Interviewer: What surface of the target does this binder cover?

Designer: A mostly beta-strand face of the cyanobacterial chromophore lyase CpcS/CpeS, where aromatic and aliphatic side chains lie beside polar ones. A 72-residue minibinder lays its own strands across it. All structures and binding effects described here are computed predictions, not measurements.

Interviewer: The target sequence is: MNVTEFFQQSTGKWFSQRTHHHSTAQTPESGKSDIYIEWLENDAPTVVQLCQQQQVNPATALGGMQIRWEGFVAHSPDKQRGSTVVVAIADDTNPTQGRILQSNPDKTGSPVLAGHYTMGEDEALTLVTDIDSVSAEERIWFAGPNLRLRTRVLKTPEGVTTAAFYSEIRMGGAQ

The starting binder, our first working design, is: MRVERFSVSFELDGRLRIRVDLILIYVDEPDGRERVLIERRYTYFRREGGRWVEVETYDAEPVEIVRPRARR

Co-folded model of the target and the binder:
């Protein structure tokens, strides 16, 4: 499975549960969300705009995902909503890796997060994003056509300080 | 009734390991939809004397959803 096929398989409506774990071994923080993912063709206006904002040639874009979510975090009665666009950029020399561009979910038009991806032989997607001295590493895979699992860790110079686990169950859409 | 089980582990600071056990229980509803009961257990291990020692278990509150029956 390549990154394009991975993105296309991610389309649909998902019920997501997450927990965040801290190095202090305290009780994990929980949340749950409905997630809606749509495939974006490499020539979609949102894809082209994101590439242009990051001074990336849009011809190198493989495609993207429009991701929208709504849900609750622990101890908050208010439903939270957000959206983001994720675009995969081809690597000229290695088809199993490349760049990731992601729009800021909190503000339209703000600088996007940039990182890189690797598609493993185990068909898992690994995303790595660096912000200052912190690195976020996320691993995503399908445990079945209707079950998506995800882990995310934050790495600092002192070590891994936070981890999150997500289970995402398809509620509708493709597959 | 169908049951799926998954286990995922990750480590923090080389001293804390967390194993997540995910259990999905699928039950057919009379109306043709599918009910899914979702259970999660977190087991925490600390590195002590060159071993991983279980120190805590946390069971998340079970969640139940109903969806159109997935093709298998």
């Amino acid at each position: 499975m390549n990154v394009t096929e991975f993105f296309q398989q991610s389309t649909g409506k998902w019920f997501s549960q997450r927990t965040h774990h801290h190095s202090t071994a305290q009780t994990p923080e929980s949340g749950k969300s409905d997630i809606y993912i749509e495939w974006l063709e490499n020539d979609a206006p949102t894809v082209v705009q994101l590439c242009q904002q990051q001074q990336v040639n849009p011809a190198t874009a493989l495609g993207g995902m429009q991701i929208r979510w709504e849900g609750f975090v622990a101890h908050s009665p208010d439903k939270q909503r957000g959206s983001t666009v994720v675009v995969a950029i081809a690597d000229d020399t290695n088809p199993t890796q490349g760049r990731i561009l992601q729009s800021n979910p909190d503000k339209t038009g703000s600088p996007v997060l940039a990182g890189h991806y690797t598609m493993g032989e185990d068909e898992a997607l690994t995303l790595v994003t660096d912000i200052d001295s912190v690195s976020a590493e996320e691993r995503i895979w399908f445990a079945g056509p209707n079950l998506r699992l995800r882990t995310r860790v934050l790495k600092t110079p002192e070590g891994v300080t936070t981890a999150a686990f997500y289970s995402e169950i398809r509620m509708g859409g493709a597959q | 009734m169908r049951v799926e089980r998954f286990s995922v582990s990750f480590e923090l600071d080389g001293r804390l390991r967390i194993r997540v056990d995910l259990i999905l229980i699928y039950v057919d509803e009379p109306d043709g939809r599918e009910r899914v009961l979702i259970e999660r257990r977190y087991t925490y291990f600390r590195r002590e004397g060159g071993r991983w020692v279980e120190v805590e278990t946390y069971d998340a509150e079970p969640v139940e959803i109903v969806r159109p029956r997935a093709r298998r």

What happens with the binder edits Phe6Trp and Val63Trp?

Designer: Phe6, in the binder's first strand, rests on target Ala143, Leu147 and Leu149, while Val63, in the fifth, meets Phe15 and Gln17. The pair is predicted to be harmless but no help, and is not kept. Trp6 loses Leu149, and Trp63 trades Gln17 for Lys32, so the extra bulk seems only to rearrange contacts.

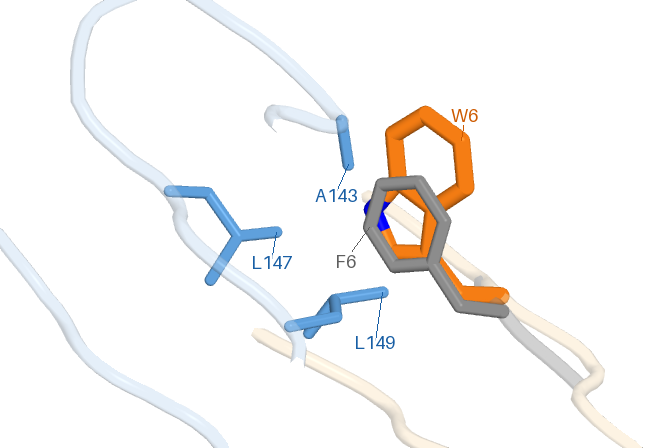
Phe6Trp is shown with the old side chain gray, the new one orange, and target Ala143, Leu147 and Leu149 blue. Here and below, any dashes link polar atoms that lie close in one sampled model; the description keeps to bonds found in a majority of the models.

Interviewer: What about Leu12Pro with Tyr44Phe?

Designer: Leu12, in the first strand, lies against target His22, Ser23, Val160, Thr162 and Ala163. Tyr44, in the third, hydrogen-bonds to target His21. This mutant is far inferior by the score, and has no reliable bound arrangement. Proline may distort the strand and phenylalanine lacks the bonding hydroxyl, but this pair cannot separate those effects.

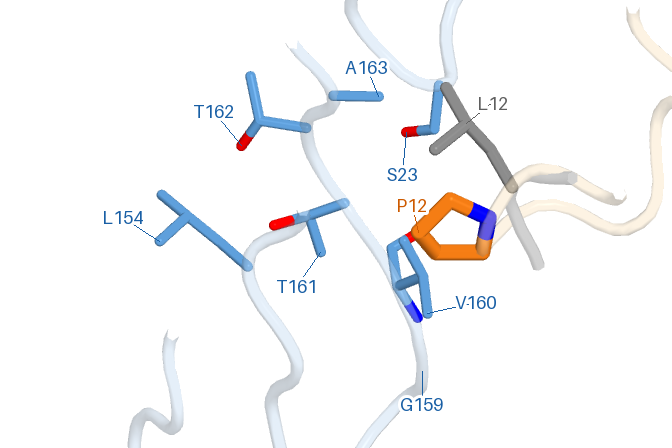
Leu12Pro is overlaid on the earlier pose, near target Ser23, Val160 and Thr162.

Interviewer: And Leu12Pro with Arg40Glu?

Designer: Alongside that leucine, this replaces a third-strand arginine lying on target Gln17 and Phe165. The mutant badly underperforms in silico. Its placement is uncertain, so contacts cannot tell us what the charge reversal does.

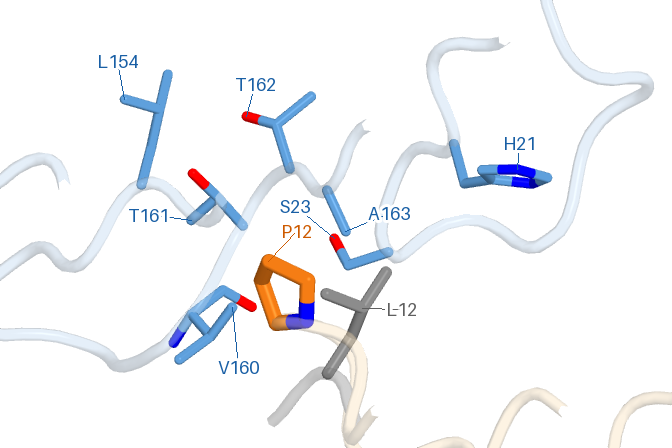
Leu12Pro is overlaid on the earlier pose, near target His21, Ser23 and Ala163.

Interviewer: What does Val66Ile do?

Designer: Val66, in the fifth strand, only grazes target Met171. The edit is neutral by the score and is left out. Isoleucine grazes it too, so the added carbon probably finds little to cover.

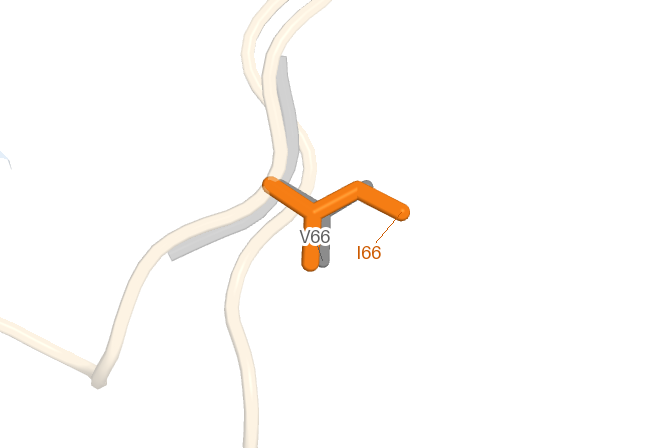
Val66Ile is shown with no target residue close enough to draw.

Interviewer: How about Val8Met with Asp13Tyr?

Designer: Val8, in the first strand, touches target Trp141 and Phe165. Asp13, in a loop, hydrogen-bonds to target Ser23 and the Val160 backbone. The mutant performs about the same in silico and is not adopted. Met8 keeps both aromatic partners, while Tyr13 exchanges the bonds for packing against Glu158, Gly159 and Thr161, which may offset their loss.

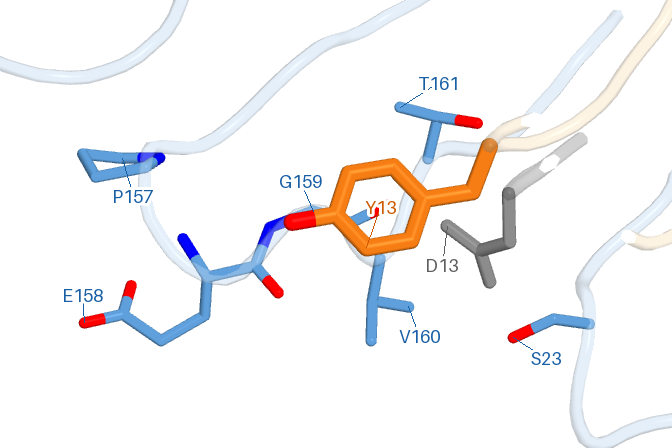
Asp13Tyr is shown with target Ser23 and Pro157 through Thr161.

Interviewer: And Ile18Gln with Ile65Phe?

Designer: Ile18, in the second strand, contacts target His21; Ile65, in the fifth, covers Phe15, Ile169 and Met171. Together the edits are predicted to be very harmful. Phe65 retains its partners, but Gln18 only brushes the target, the binder shifts, and its Phe10 leaves target His21 and Phe165. Either a polar amide in a packed site or a bulkier ring could be responsible.

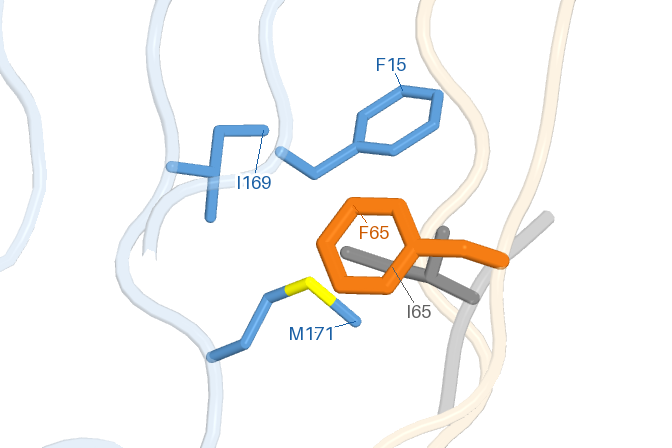
Ile65Phe is shown with target Phe15, Ile169 and Met171.

Interviewer: What comes of Ile38Val?

Designer: Ile38, in the third strand, sits on target Phe15 and Ile169. The mutant roughly ties by the score, so isoleucine stays. Valine only skims Gln17 and Ile169, while binder Leu24 picks up Ile169, perhaps compensating.

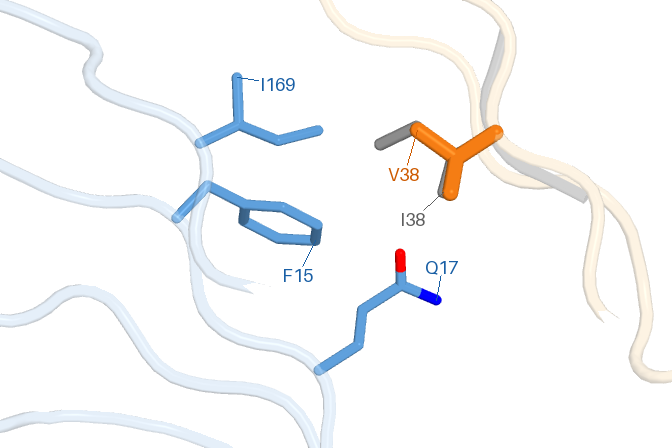
Ile38Val is shown with target Phe15, Gln17 and Ile169.

Interviewer: And Ala70Arg?

Designer: Ala70, in the binder's tail, lightly touches target Asn146. The edit is predicted to be harmless, without benefit, and is dropped. Arginine reaches Asn146 and Arg170 and hydrogen-bonds to the Ala174 backbone, but repulsion from target Arg170 may cancel those gains.

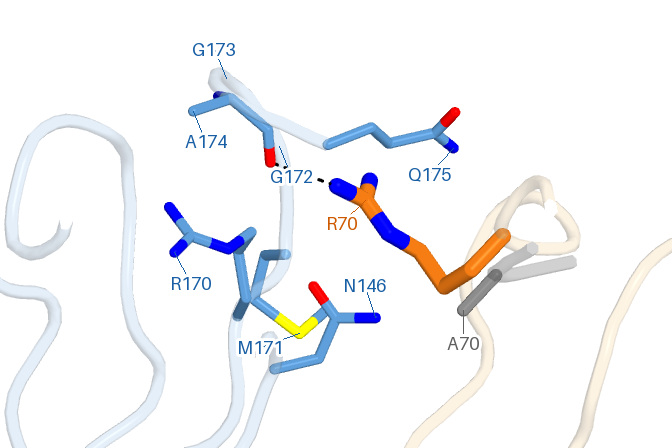
Ala70Arg is shown with target Asn146, Arg170 and Ala174.

Interviewer: What does Leu12Pro do alone?

Designer: It removes the leucine nestled among target Ser23, Val160 and their neighbors, and the mutant is far inferior by the score. No dependable pose emerges, so this edit suffices for the damage. Proline lacks both leucine's reach and a backbone amide hydrogen, and probably disrupts packing and strand geometry together.

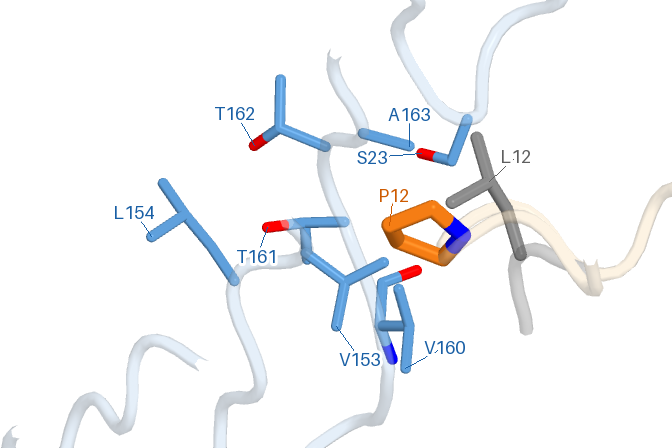
Leu12Pro is overlaid on the earlier pose, near target Ser23, Val153 and Val160.

Interviewer: How does Phe6Tyr fare?

Designer: The original ring lies on target Ala143, Leu147 and Leu149. This mutant outperforms the working design in silico and takes its place. Tyr6 keeps Ala143 and Leu147 but loses Leu149, and binder Asp13 loses a bond to the target's Val160 backbone. The tryptophan mutant shows these same changes, so contacts do not explain the gain.

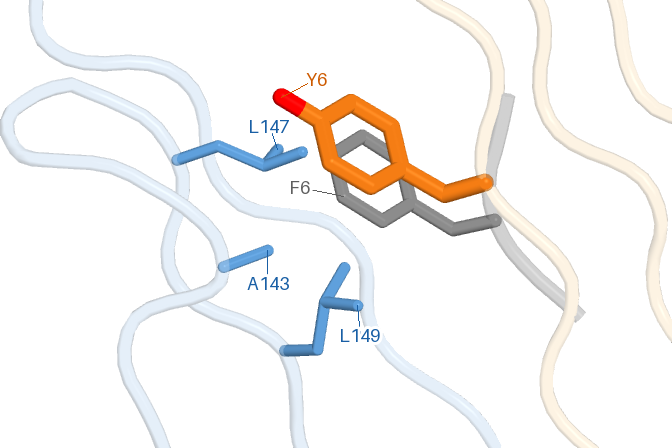
Phe6Tyr is shown with target Ala143, Leu147 and Leu149.

Interviewer: With Tyr6 in place, what about Leu12Pro?

Designer: Leu12 now touches target His21, His22, Thr162 and Ala163. Proline is predicted to be very harmful. The binder cannot be placed reliably, consistent with a distorted strand.

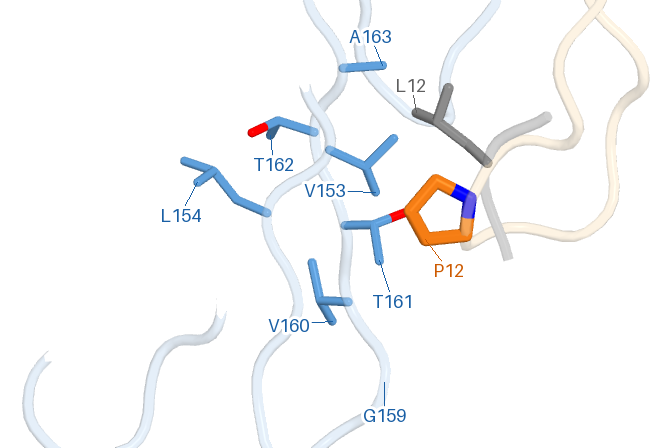
Leu12Pro is overlaid on the earlier pose, near target Val160, Thr162 and Ala163.

Interviewer: And Tyr44Phe with Arg71Pro?

Designer: Tyr44 hydrogen-bonds to target His21, while Arg71, in the tail, has no lasting partner. The mutant underperforms in silico. Phe44 merely brushes His21 and Gln26, Pro71 skims Asn146 and Gln175, and binder Phe10 loses target Phe165. The missing hydroxyl is a plausible cause, though the proline may contribute.

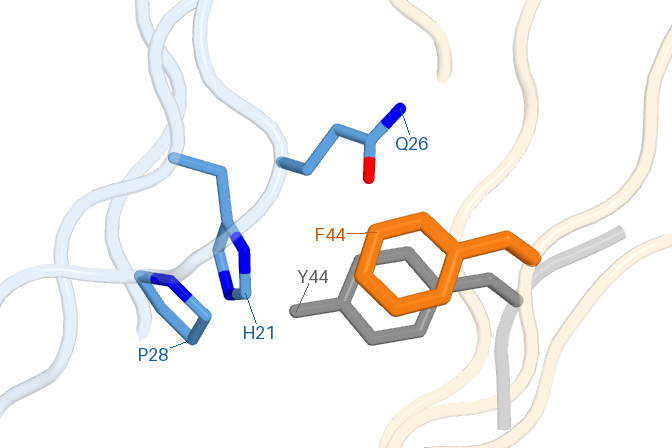
Tyr44Phe is shown with target His21, Gln26 and Pro28.

Interviewer: What about Leu12Pro with Arg40Glu on this working design?

Designer: Leu12 lies by target Thr162 and Ala163, and Arg40 by Gln17 and Phe165. By the score, the mutant is far inferior. It has no trustworthy pose, which proline alone could explain.

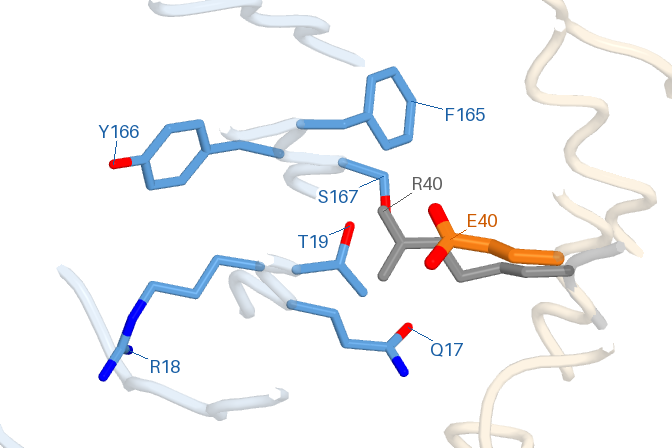
Arg40Glu is overlaid on the earlier pose, near target Gln17, Thr19 and Phe165.

Interviewer: And Phe10Trp with Leu12Pro?

Designer: Phe10, on the same strand as Leu12, contacts target His21, Thr151, Ala163 and Phe165. The pair is predicted to be severely harmful. The bound arrangement is unresolved, and the proline prevents any verdict on tryptophan.

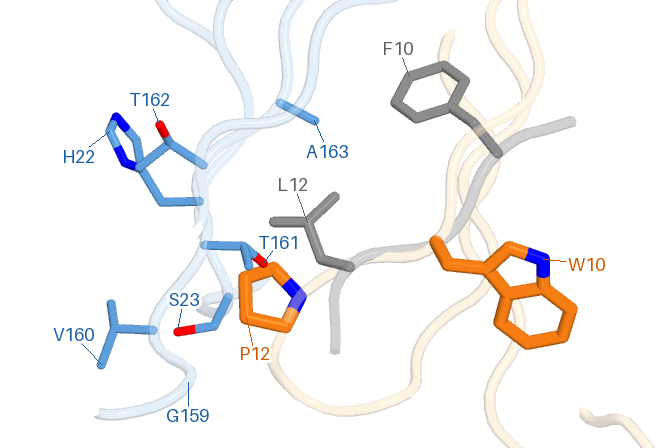
Phe10Trp and Leu12Pro are overlaid on the earlier pose, near target His22, Ser23 and Ala163.

Interviewer: What happens with Ile38Glu and Tyr42Leu?

Designer: Both sit in the third strand, Ile38 against target Phe15 and Ile169, and Tyr42 against His21 and Thr19, hydrogen-bonding to the latter. The mutant is superior by the score, and both edits carry forward. Glu38 hydrogen-bonds to target Gln17 and Ser167, and Leu42 rests on Thr19 and Pro28. Binder Tyr6, Val8 and Phe10 gain target Leu149, Thr151 and Val153 respectively, though Phe10 leaves His21. Glutamate may suit its polar neighbors while the smaller leucine lets the sheet settle, but neither can be credited alone.

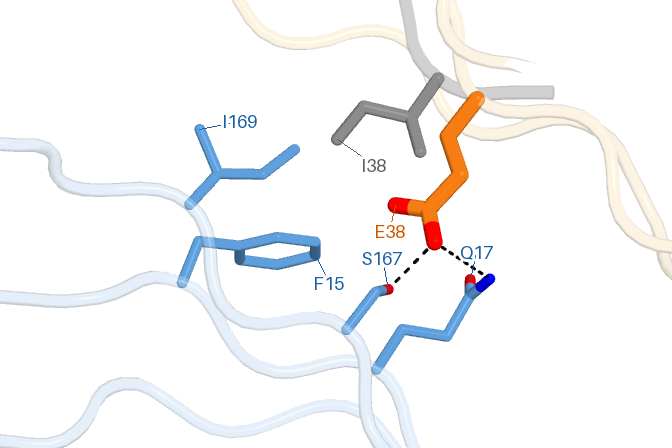
Ile38Glu is shown with target Phe15, Gln17, Ser167 and Ile169.

Interviewer: How about Leu12Pro with Ala70Pro?

Designer: Here Leu12 meets target Ser23, Val160 and Thr162, and Ala70 rests on Asn146. In silico, the mutant underperforms heavily. No convincing pose appears, and Pro12 is the likely cause, given its effect alone.

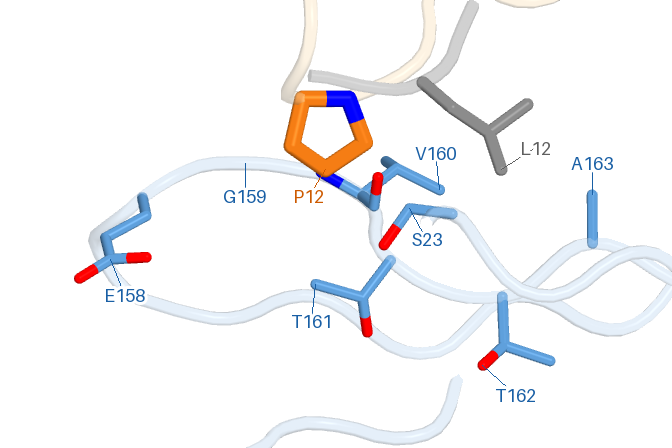
Leu12Pro is overlaid on the earlier pose, near target Ser23, Glu158 and Val160.

Interviewer: And Arg40Glu alone?

Designer: Arg40 now lies along target Gln17 and Phe165, hydrogen-bonding to Thr19, Ser167 and the Gln17 backbone. The edit is predicted to be harmful, so arginine stays. Glu40 bonds to Gln17 and Thr19 and keeps Phe165, but loses Ser167, while binder Val8 and Phe10 lose target Thr151 and Val153. Shorter reach, or repulsion from binder Glu38, may be why.

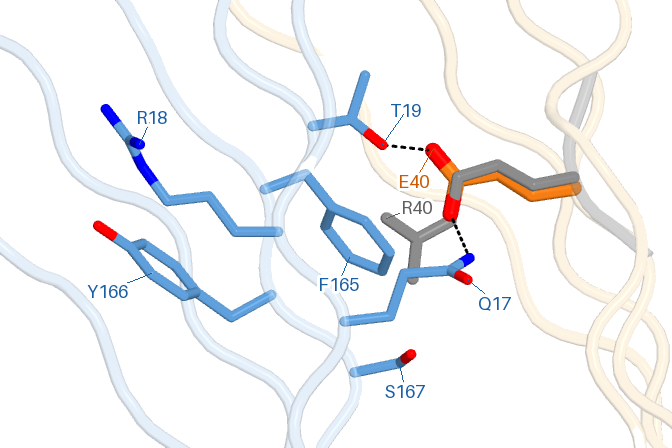
Arg40Glu is shown with target Gln17, Thr19, Phe165 and Ser167.

Interviewer: Which design comes out best overall?

Designer: The one carrying Phe6Tyr, Ile38Glu and Tyr42Leu. It is far superior to the start by the score, with a confidently predicted interface.

Its sequence is: MRVERYSVSFELDGRLRIRVDLILIYVDEPDGRERVLEERRLTYFRREGGRWVEVETYDAEPVEIVRPRARR

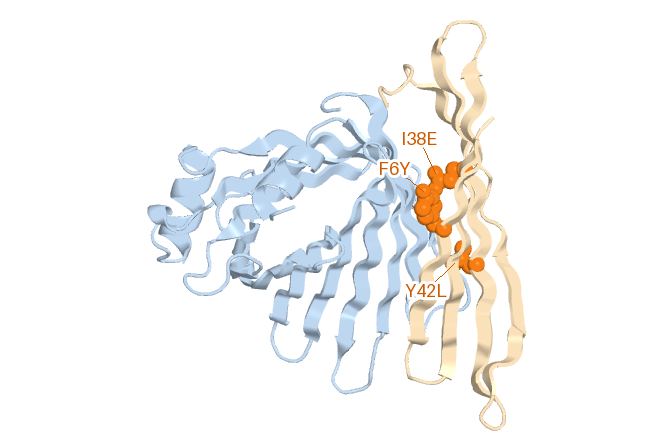
The final complex is shown with the target pale blue, the binder pale orange, and the changed side chains Tyr6, Glu38 and Leu42 as orange spheres.

Interviewer: What does this target want from a binder?

Designer: The predictions favor a largely hydrophobic first strand: Tyr6 on target Ala143, Leu147 and Leu149, Val8 and Phe10 around target Phe165, and Leu12 by target Val160 and Thr162. Elsewhere they retain aliphatic packing, with binder Ile18 on His21 and Ile65 on Phe15 and Met171.

Opposite the target's polar Gln17, Thr19 and Ser167, they favor hydrogen-bonding side chains, Glu38 and Arg40, accompanied by Leu42, with Tyr44 bonding to target His21.

They argue most strongly against proline at binder position 12, and also against glutamate at 40. Ile18Gln with Ile65Phe, and Tyr44Phe with Arg71Pro, are disfavored as pairs, while enlarging the peripheral side chains at 66 and 70 brings no predicted gain.